# Substitutions in a nanobody directed at a metal-sulfur cluster assembly factor

The target was a bacterial metal-sulfur cluster assembly factor.

Target sequence: MSETLAPSQELLLEWLQPVQDPEMLTSLVDLGLIYNIFLDGDAATVKMTLTTPACPSAGYLMQQVKNRLLEHPAVNKADVQLVFEPKWDPATMASDEVKDKLGIW

Starting nanobody, numbered sequentially along the chain: QVQLQESGGGLVQAGGSLRLSCAASGYTSYISKMGWYRQAPGKEREFVAAINRRGRTNYADSVKGRFTISRDNAKNTVYLQMNSLKPEDTAVYYCAAQSYVLLGRDYWGQGTQVTVSS

Predicted complex (target, then binder):
């Protein structure tokens, strides 16, 4: 019963839609920066990357993801991990709309 | 999870036409590209046509001018209109969908047989 109330991976991902990269003003989800998200019991884990490895906003973005996860009723603990493998590639990882903004085909 | 269901395959004489459909169900919010691949017996699966959410199309050279891909985003369905069919088009046609999230994911249908008799 509680398992049927737990959000799917896709629903957790949609939950993160409002979290934006402040420079691009674009959802981290549509940028393809969320590499993995899962819930183990009530503990959520996100593996995410950055548009550049030296992004000065990294701490801010990770905190915004964490805060957003903790707003979900199924989530009581959140762990946000920064990863750089594979290297971010918007040509394969970003939405069609983002690719149009970036001029990538 | 995304499920893809093809329909519209069958037997047709050379020069004839068929229209394939593929309906996506499940969590379709992040599906960007949908398309068709085909595999003839003893051959590798090959690309046929694809269309993204904004309507941009791409075709294999062997089908350009004869096949037209289209998409109804509201129904999460892609169509392949196949005209001027040749015996060389005989294959199992697979619907494919690509998600751009979570490092990208590919989804495949079970396939529908298209047989073009000479």
């Amino acid at each position: 019963m509680s398992e049927t109330l737990a959000p799917s991976q896709e629903l957790l991902l949609e939950w993160l839609q409002p979290v934006q990269d402040p420079e691009m003003l674009t959802s981290l989800v549509d940028l393809g920066l969320i590499y993995n998200i899962f819930l183990d019991g009530d503990a959520a884990t996100v593996k995410m990357t950055l548009t550049t490895p030296a992004c000065p906003s990294a701490g801010y973005l990770m905190q915004q993801v964490k805060n957003r996860l903790l707003e979900h009723p199924a989530v009581n603990k959140a762990d946000v991990q920064l990863v750089f493998e594979p290297k971010w590639d918007p040509a394969t990882m970003a939405s069609d709309e983002v690719k149009d903004k970036l001029g990538i085909w | 999870q995304v499920q893809l269901q093809e329909s519209g395959g069958g037997l047709v004489q050379a020069g004839g036409s068929l229209r394939l459909s593929c309906a996506a169900s499940g969590y379709t919010s992040y599906i960007s590209k949908m398309g068709w691949y085909r595999q003839a017996p003893g051959k590798e699966r090959e690309f046929v046509a694809a269309i993204n959410r904004r309507g941009r199309t791409n075709y294999a050279d062997s089908v350009k001018g004869r096949f037209t891909i289209s998409r109804d985003n509201a129904k999460n369905t892609v169509y392949l209109q196949m005209n001027s069919l040749k015996p060389e088009d005989t294959a199992v046609y697979y619907c494919a969908a690509q998600s751009y999230v979570l490092l990208g994911r590919d989804y495949w249908g079970q396939g529908t047989q298209v047989t073009v008799s000479s």

All structures and binding effects were computed rather than measured, and they may be mistaken.

## Trial 1: S29R

Binder S29, in CDR1, had no stable contact with the target. With S29R, the predicted affinity climbed, and the variant became the parent, the design on which further substitutions were made. R29 lay against target E14 and Q17 and formed a salt bridge with E14. The long, positive side chain probably reached an acidic helix surface that serine could not.

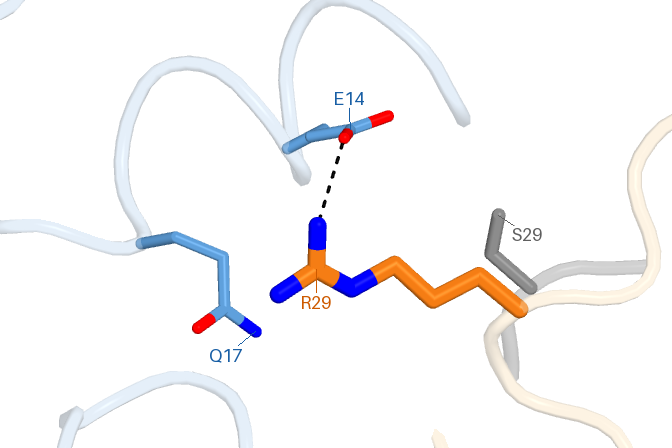
S29R with target E14 and Q17, showing the old side chain in gray, the new one in orange and target residues in blue. In every panel, a dashed line is a polar contact in that particular model; the text goes by what most predictions agree on, which may be fewer bonds.

## Trial 2: L103F

Binder L103, in CDR3, rested on target Y35 and P86. Of the parent and the L103F variant, the better predicted binder was the parent, which was kept. F103 retained both contacts and also reached target M93. The added contact did not explain the loss, although a rigid ring may have fitted this surface less comfortably than leucine.

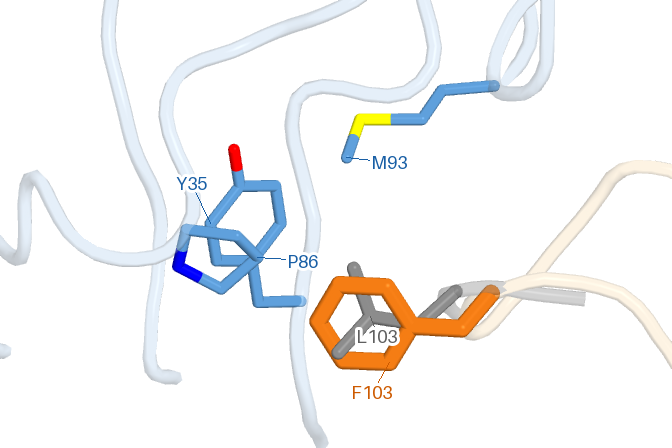
L103F with target Y35, P86 and M93.

## Trial 3: R56S

Binder R56, in CDR2, formed a salt bridge with target D100 and lay against W105. The modelled interface for R56S was likely worse than that of the parent, so arginine stayed. S56 had no lasting target contact. Binder N52 and Y100 also lost their packing with target D96 and D30, respectively, while binder Y27 gained contact with target L11. In this background, serine was apparently too short to replace either arginine interaction.

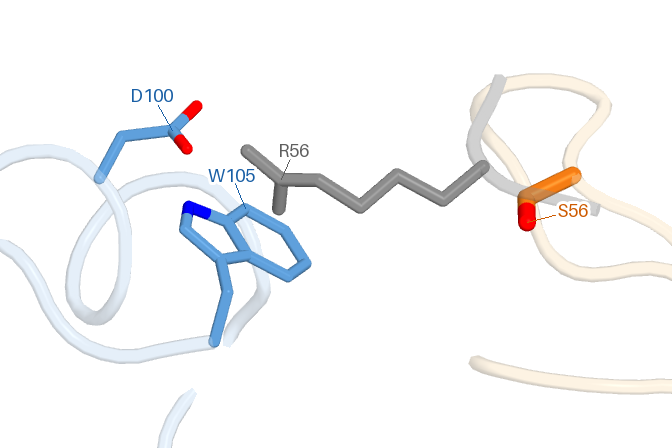
R56S with target D100 and W105.

## Trial 4: K33R

Binder K33, in CDR1, did not steadily engage the target. When K33R was made, the computed affinity rose, and the substitution was carried forward. R33 kept the positive charge and likewise had no stable target partner, so the contacts left the gain unexplained.

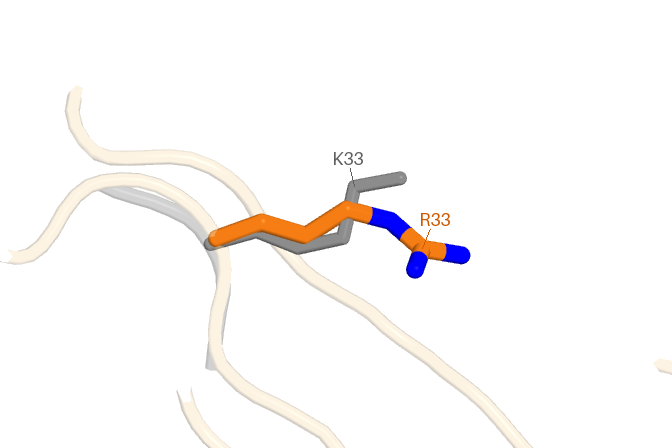
K33R, with no target residue near enough to be drawn.

## Trial 5: V101D

Binder V101, in CDR3, touched L13 on a target helix. Between the parent and the V101D variant, the prediction favored the parent, and valine was retained. D101 still touched L13, and binder Q1 and Y27 gained hydrogen bonds with target E10. The cost of stripping water from a carboxylate beside a nonpolar leucine probably outweighed these additions.

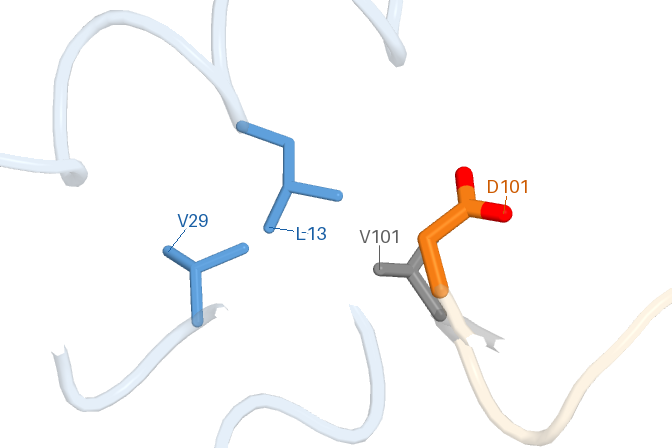
V101D with target L13 and V29.

## Trial 6: Y30I, R56L and L103K

Binder Y30, in CDR1, lay against target L13 and V29 and hydrogen-bonded to Q17. Binder R56 touched target W105, and binder L103 touched target Y35 and P86. The predicted interface for Y30I, R56L and L103K together was far worse than that of the parent, which was kept.

The variant could not be placed reliably on the target, so its contacts were unknown. Losing the tyrosine ring and hydroxyl, or bringing a charge to the largely nonpolar Y35 and P86 surface, could have contributed, but no substitution was isolated.

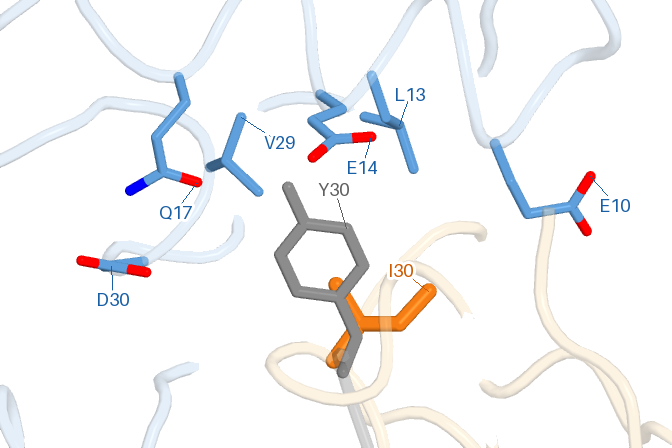
Y30I with target E10, L13, E14, Q17, V29 and D30.

## Trial 7: R54L

Binder R54, in CDR2, touched target D96 and D100 and formed a salt bridge with the latter. With R54L, the expected affinity climbed, and the variant became the parent. L54 lay across target D96, E97, D100 and W105, while binder R56 gained a salt bridge with D100. Leucine probably supplied broader packing against the tryptophan and the carbon portions of the acidic side chains, leaving charge pairing to the nearby arginine.

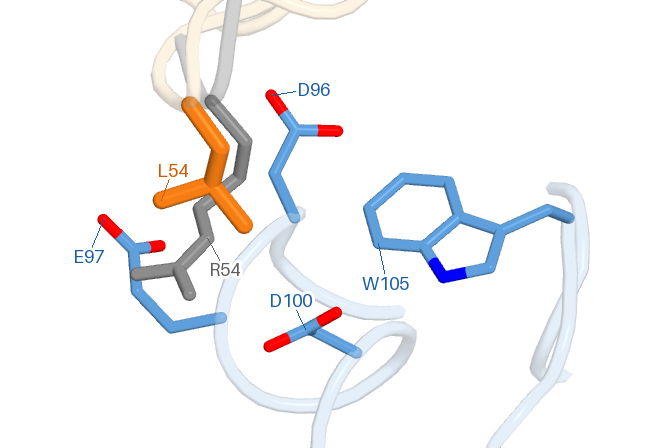
R54L with target D96, E97, D100 and W105.

## Trial 8: R29Y, N52R and R105N

Binder R29 formed a salt bridge with target E14 and touched Q17. Binder N52, in CDR2, rested on target D96, and binder R105, in CDR3, hydrogen-bonded to target Q9. Of the parent and the variant carrying R29Y, N52R and R105N, the parent was by far the better predicted binder and was retained.

Y29 only grazed Q17, and N105 had no stable partner. R52 formed a salt bridge with D96 but sat near the like charge of target K99. Binder R53 lost its packing with D96, and binder L54 and R56 lost their interactions with target D100. The missing E14 salt bridge and a crowded CDR2 were both plausible causes, but could not be separated.

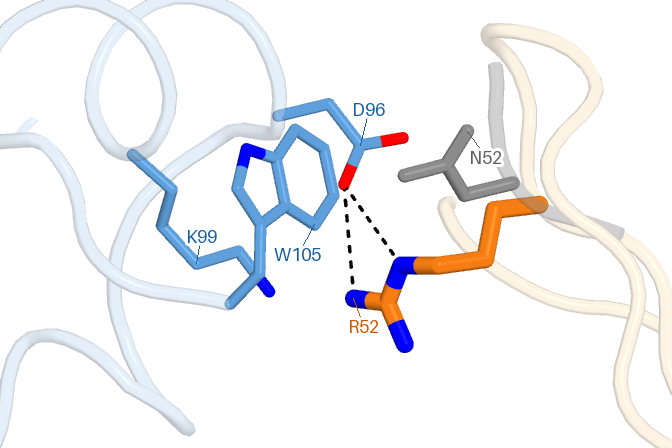
N52R with target D96, K99 and W105.

## Trial 9: Y27N, R29G and L54S

In CDR1, binder Y27 touched target E10 and hydrogen-bonded to E14, while binder R29 engaged target E14 and Q17. Binder L54 covered target D96, E97, D100 and W105. The computed interface for Y27N, R29G and L54S together was far poorer than that of the parent, and the set was dropped. No dependable binding arrangement emerged. Shortening all three side chains may have removed support from two target regions at once, though the share of each was unknown.

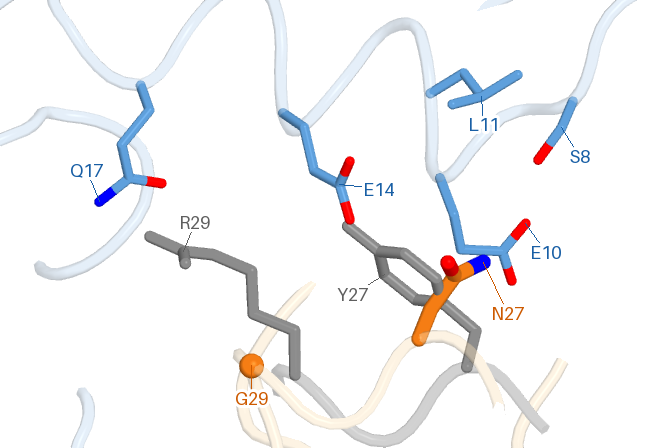
Y27N and R29G with target S8, E10, L11, E14 and Q17.

## Trial 10: Y100W

Binder Y100, in CDR3, hydrogen-bonded to target D30 and lay against D30, A94 and S95. When Y100W was made, the predicted affinity was roughly preserved, and the parent was kept. W100 retained the packing, added target M93 and hydrogen-bonded to the backbone of target V29 instead of to D30. Binder R29 lost contact with target Q17. The site appeared to accept either large aromatic side chain, each able to donate a hydrogen bond.

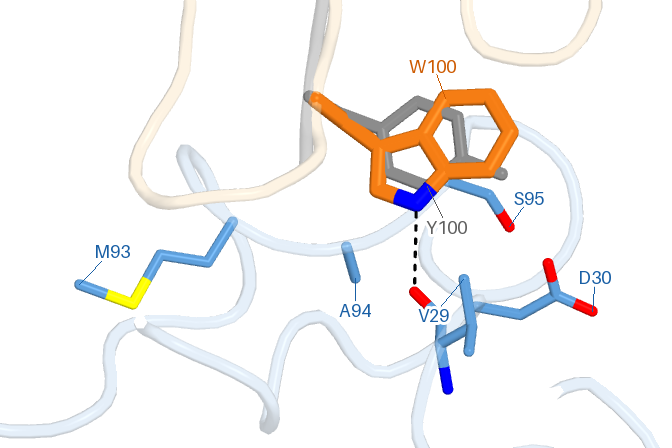
Y100W with target V29, D30, M93, A94 and S95.

## Trial 11: Y30E

Binder Y30 rested on target L13 and V29 and hydrogen-bonded to Q17. Of the parent and the Y30E variant, the parent was predicted to bind far better, so tyrosine stayed. E30 held no stable target contact, although binder Y100 gained one with target M93. Glutamate probably could not replace the ring on this nonpolar patch, and nearby target acids such as E14 and D30 may have repelled it.

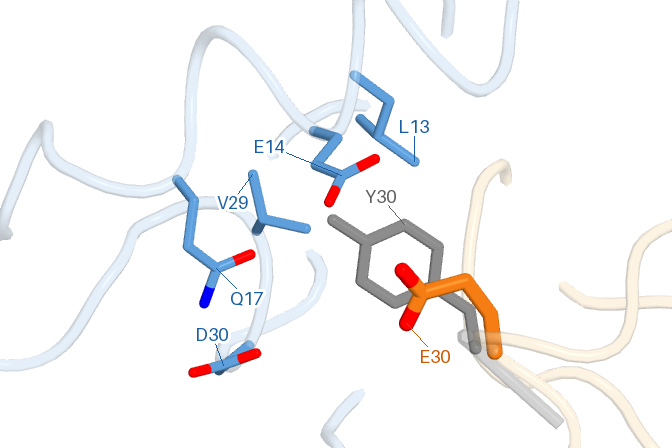
Y30E with target L13, E14, Q17, V29 and D30.

## Trial 12: R105H

Binder R105 hydrogen-bonded to target Q9. The modelled interface for R105H was likely about equal to that of the parent, which remained in place. H105 made no lasting target contact, while binder L102 gained one with target I34. Either the Q9 hydrogen bond contributed little, or the new packing offset its loss.

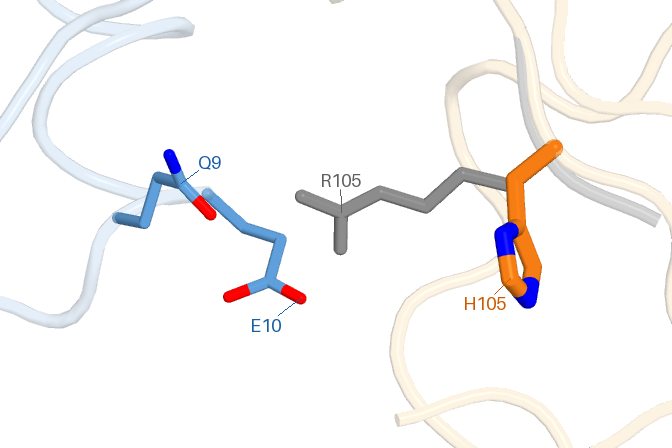
R105H with target Q9 and E10.

## Trial 13: S32H, R53N and R56I

Binder S32, in CDR1, only brushed target D96. Binder R53, in CDR2, lay against D96, hydrogen-bonded to it through its own backbone and formed a salt bridge with target E97. Binder R56 paired with target D100 and touched W105. With S32H, R53N and R56I, the predicted affinity fell sharply, and the parent was retained.

H32 remained marginal at D96, N53 only grazed E97, and I56 had no steady contact, although binder N52 gained a hydrogen bond to D96. Removing two positive charges facing an acidic helix was a likely cause, but no single substitution could be blamed.

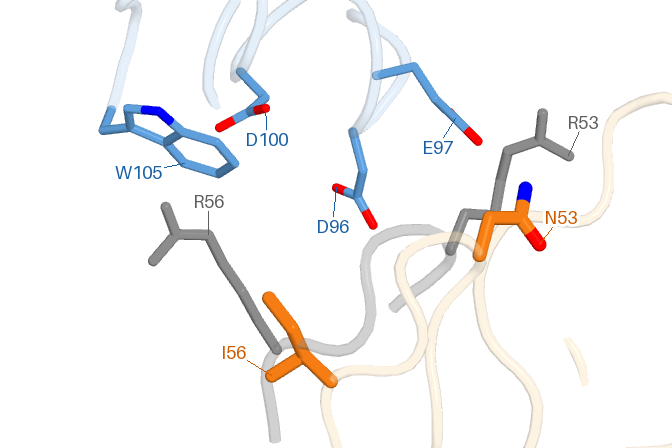
R53N and R56I with target D96, E97, D100 and W105.

## Trial 14: L103F

Binder L103 still rested on target Y35 and P86 in a parent that now included K33R and R54L. Of this parent and its L103F variant, the better predicted binder was the parent, and leucine stayed. F103 again added target M93, and binder R105 gained a salt bridge with target E10. However, binder Y100 and L102 lost their packing with target D30 and N36, respectively. The bulkier ring may have displaced its CDR3 neighbors, consistent with the poorer fit suggested in trial 2.

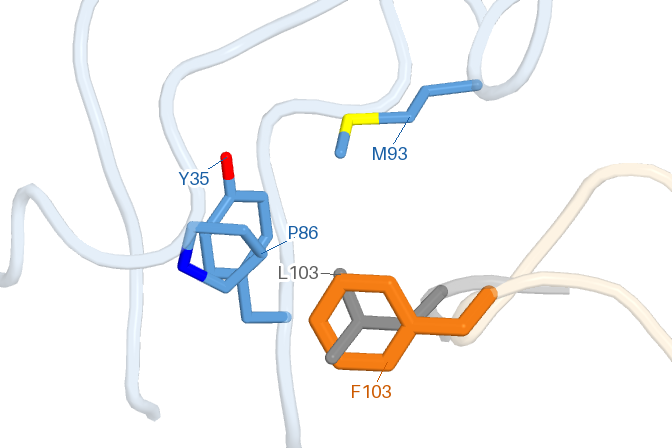
L103F with target Y35, P86 and M93.

## Trial 15: R53K, R56S and N58K

Binder R53 engaged target D96 and E97, binder R56 engaged target D100 and W105, and binder N58, also in CDR2, had no stable target contact. The predicted interface for R53K, R56S and N58K together was likely better than that of the parent, and all three were carried forward.

K53 kept the packing and backbone hydrogen bond with D96, but the salt bridges to E97 and D100 were gone. S56 hydrogen-bonded to W105, and K58 lay against the same tryptophan. Binder Y27 and Y30 gained packing with target E14, binder R29 lost contact with target Q17, and binder R33 came near the like charge of target K99. Because R56S alone had been unfavorable in trial 3, its effect probably depended on its neighbors or was outweighed by them.

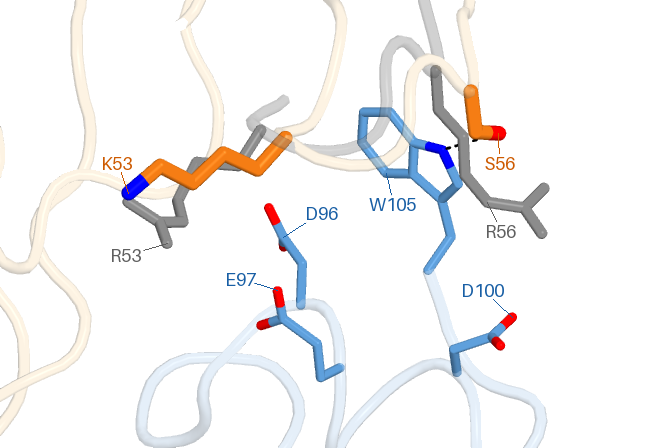
R53K and R56S with target D96, E97, D100 and W105.

## Trial 16: K58N

Binder K58 lay against target W105, and K58N restored the starting residue. With this reversal, the computed affinity declined, and lysine was kept. N58 had no steady contact, binder R33 lost its packing with W105, and binder Y27 and Y30 lost theirs with target E14. This comparison isolated a contribution from K58 in this background, probably because its long carbon chain could reach the indole ring.

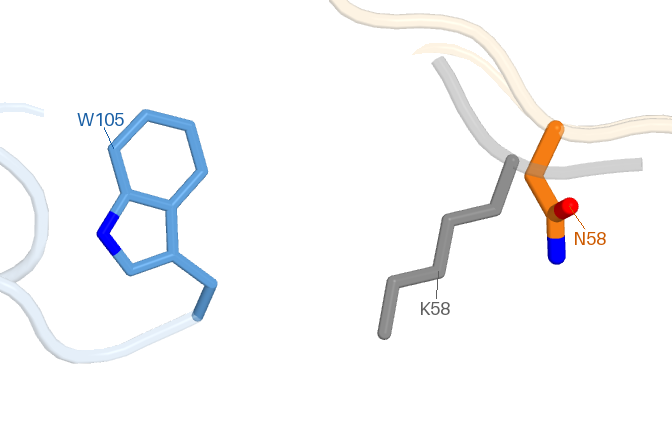
K58N with target W105.

## Final design

The best design was that of trial 15, which carried S29R, K33R, R53K, R54L, R56S and N58K. It was predicted to bind far better than the starting nanobody, and its interface was modelled with confidence.

Final sequence: QVQLQESGGGLVQAGGSLRLSCAASGYTRYISRMGWYRQAPGKEREFVAAINKLGSTKYADSVKGRFTISRDNAKNTVYLQMNSLKPEDTAVYYCAAQSYVLLGRDYWGQGTQVTVSS

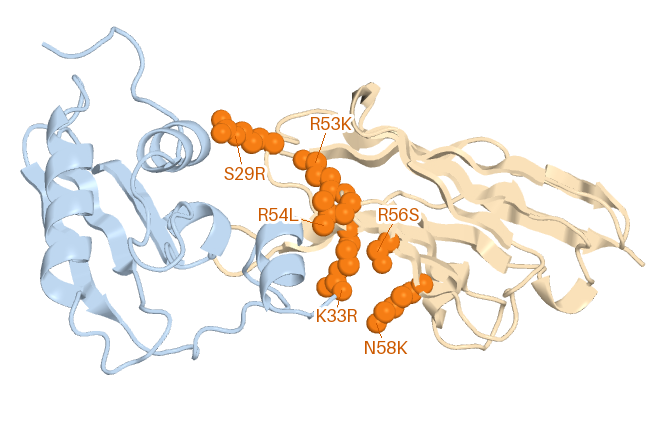
The whole final complex, with the target in pale blue, the binder in pale orange and side chains that differ from the start as orange spheres.

## What the predictions favored against this target

Around target E10, L13, E14 and Q17, the predictions favored aromatic and positive side chains in CDR1. Binder Y30 provided packing and a hydrogen bond, and R29 provided a salt bridge. Binder Y27 added hydrogen bonds, though it was never changed alone. Arginine was preferred to lysine at binder position 33, for unclear reasons.

In CDR3, the predictions favored a large aromatic residue at position 100, either tyrosine or tryptophan, followed by moderately sized aliphatic residues. Binder V101 and the untested L102 covered target L13, while binder L103 fitted target Y35 and P86. Binder position 105 tolerated histidine in place of arginine.

Around target D96, E97, D100 and W105, packing by CDR2 appeared able to make up for lost salt bridges. The favored binder combination had N52 and K53 against D96, leucine at 54, and lysine at 58 against W105, with serine at 56 supported only in that setting.

The predictions argued against acidic residues at binder positions 30 and 101, phenylalanine at 103, and shortening R56 without accompanying changes. Combinations that replaced several contacting side chains in different loops fared especially poorly, and an added contact did not by itself mean stronger predicted binding.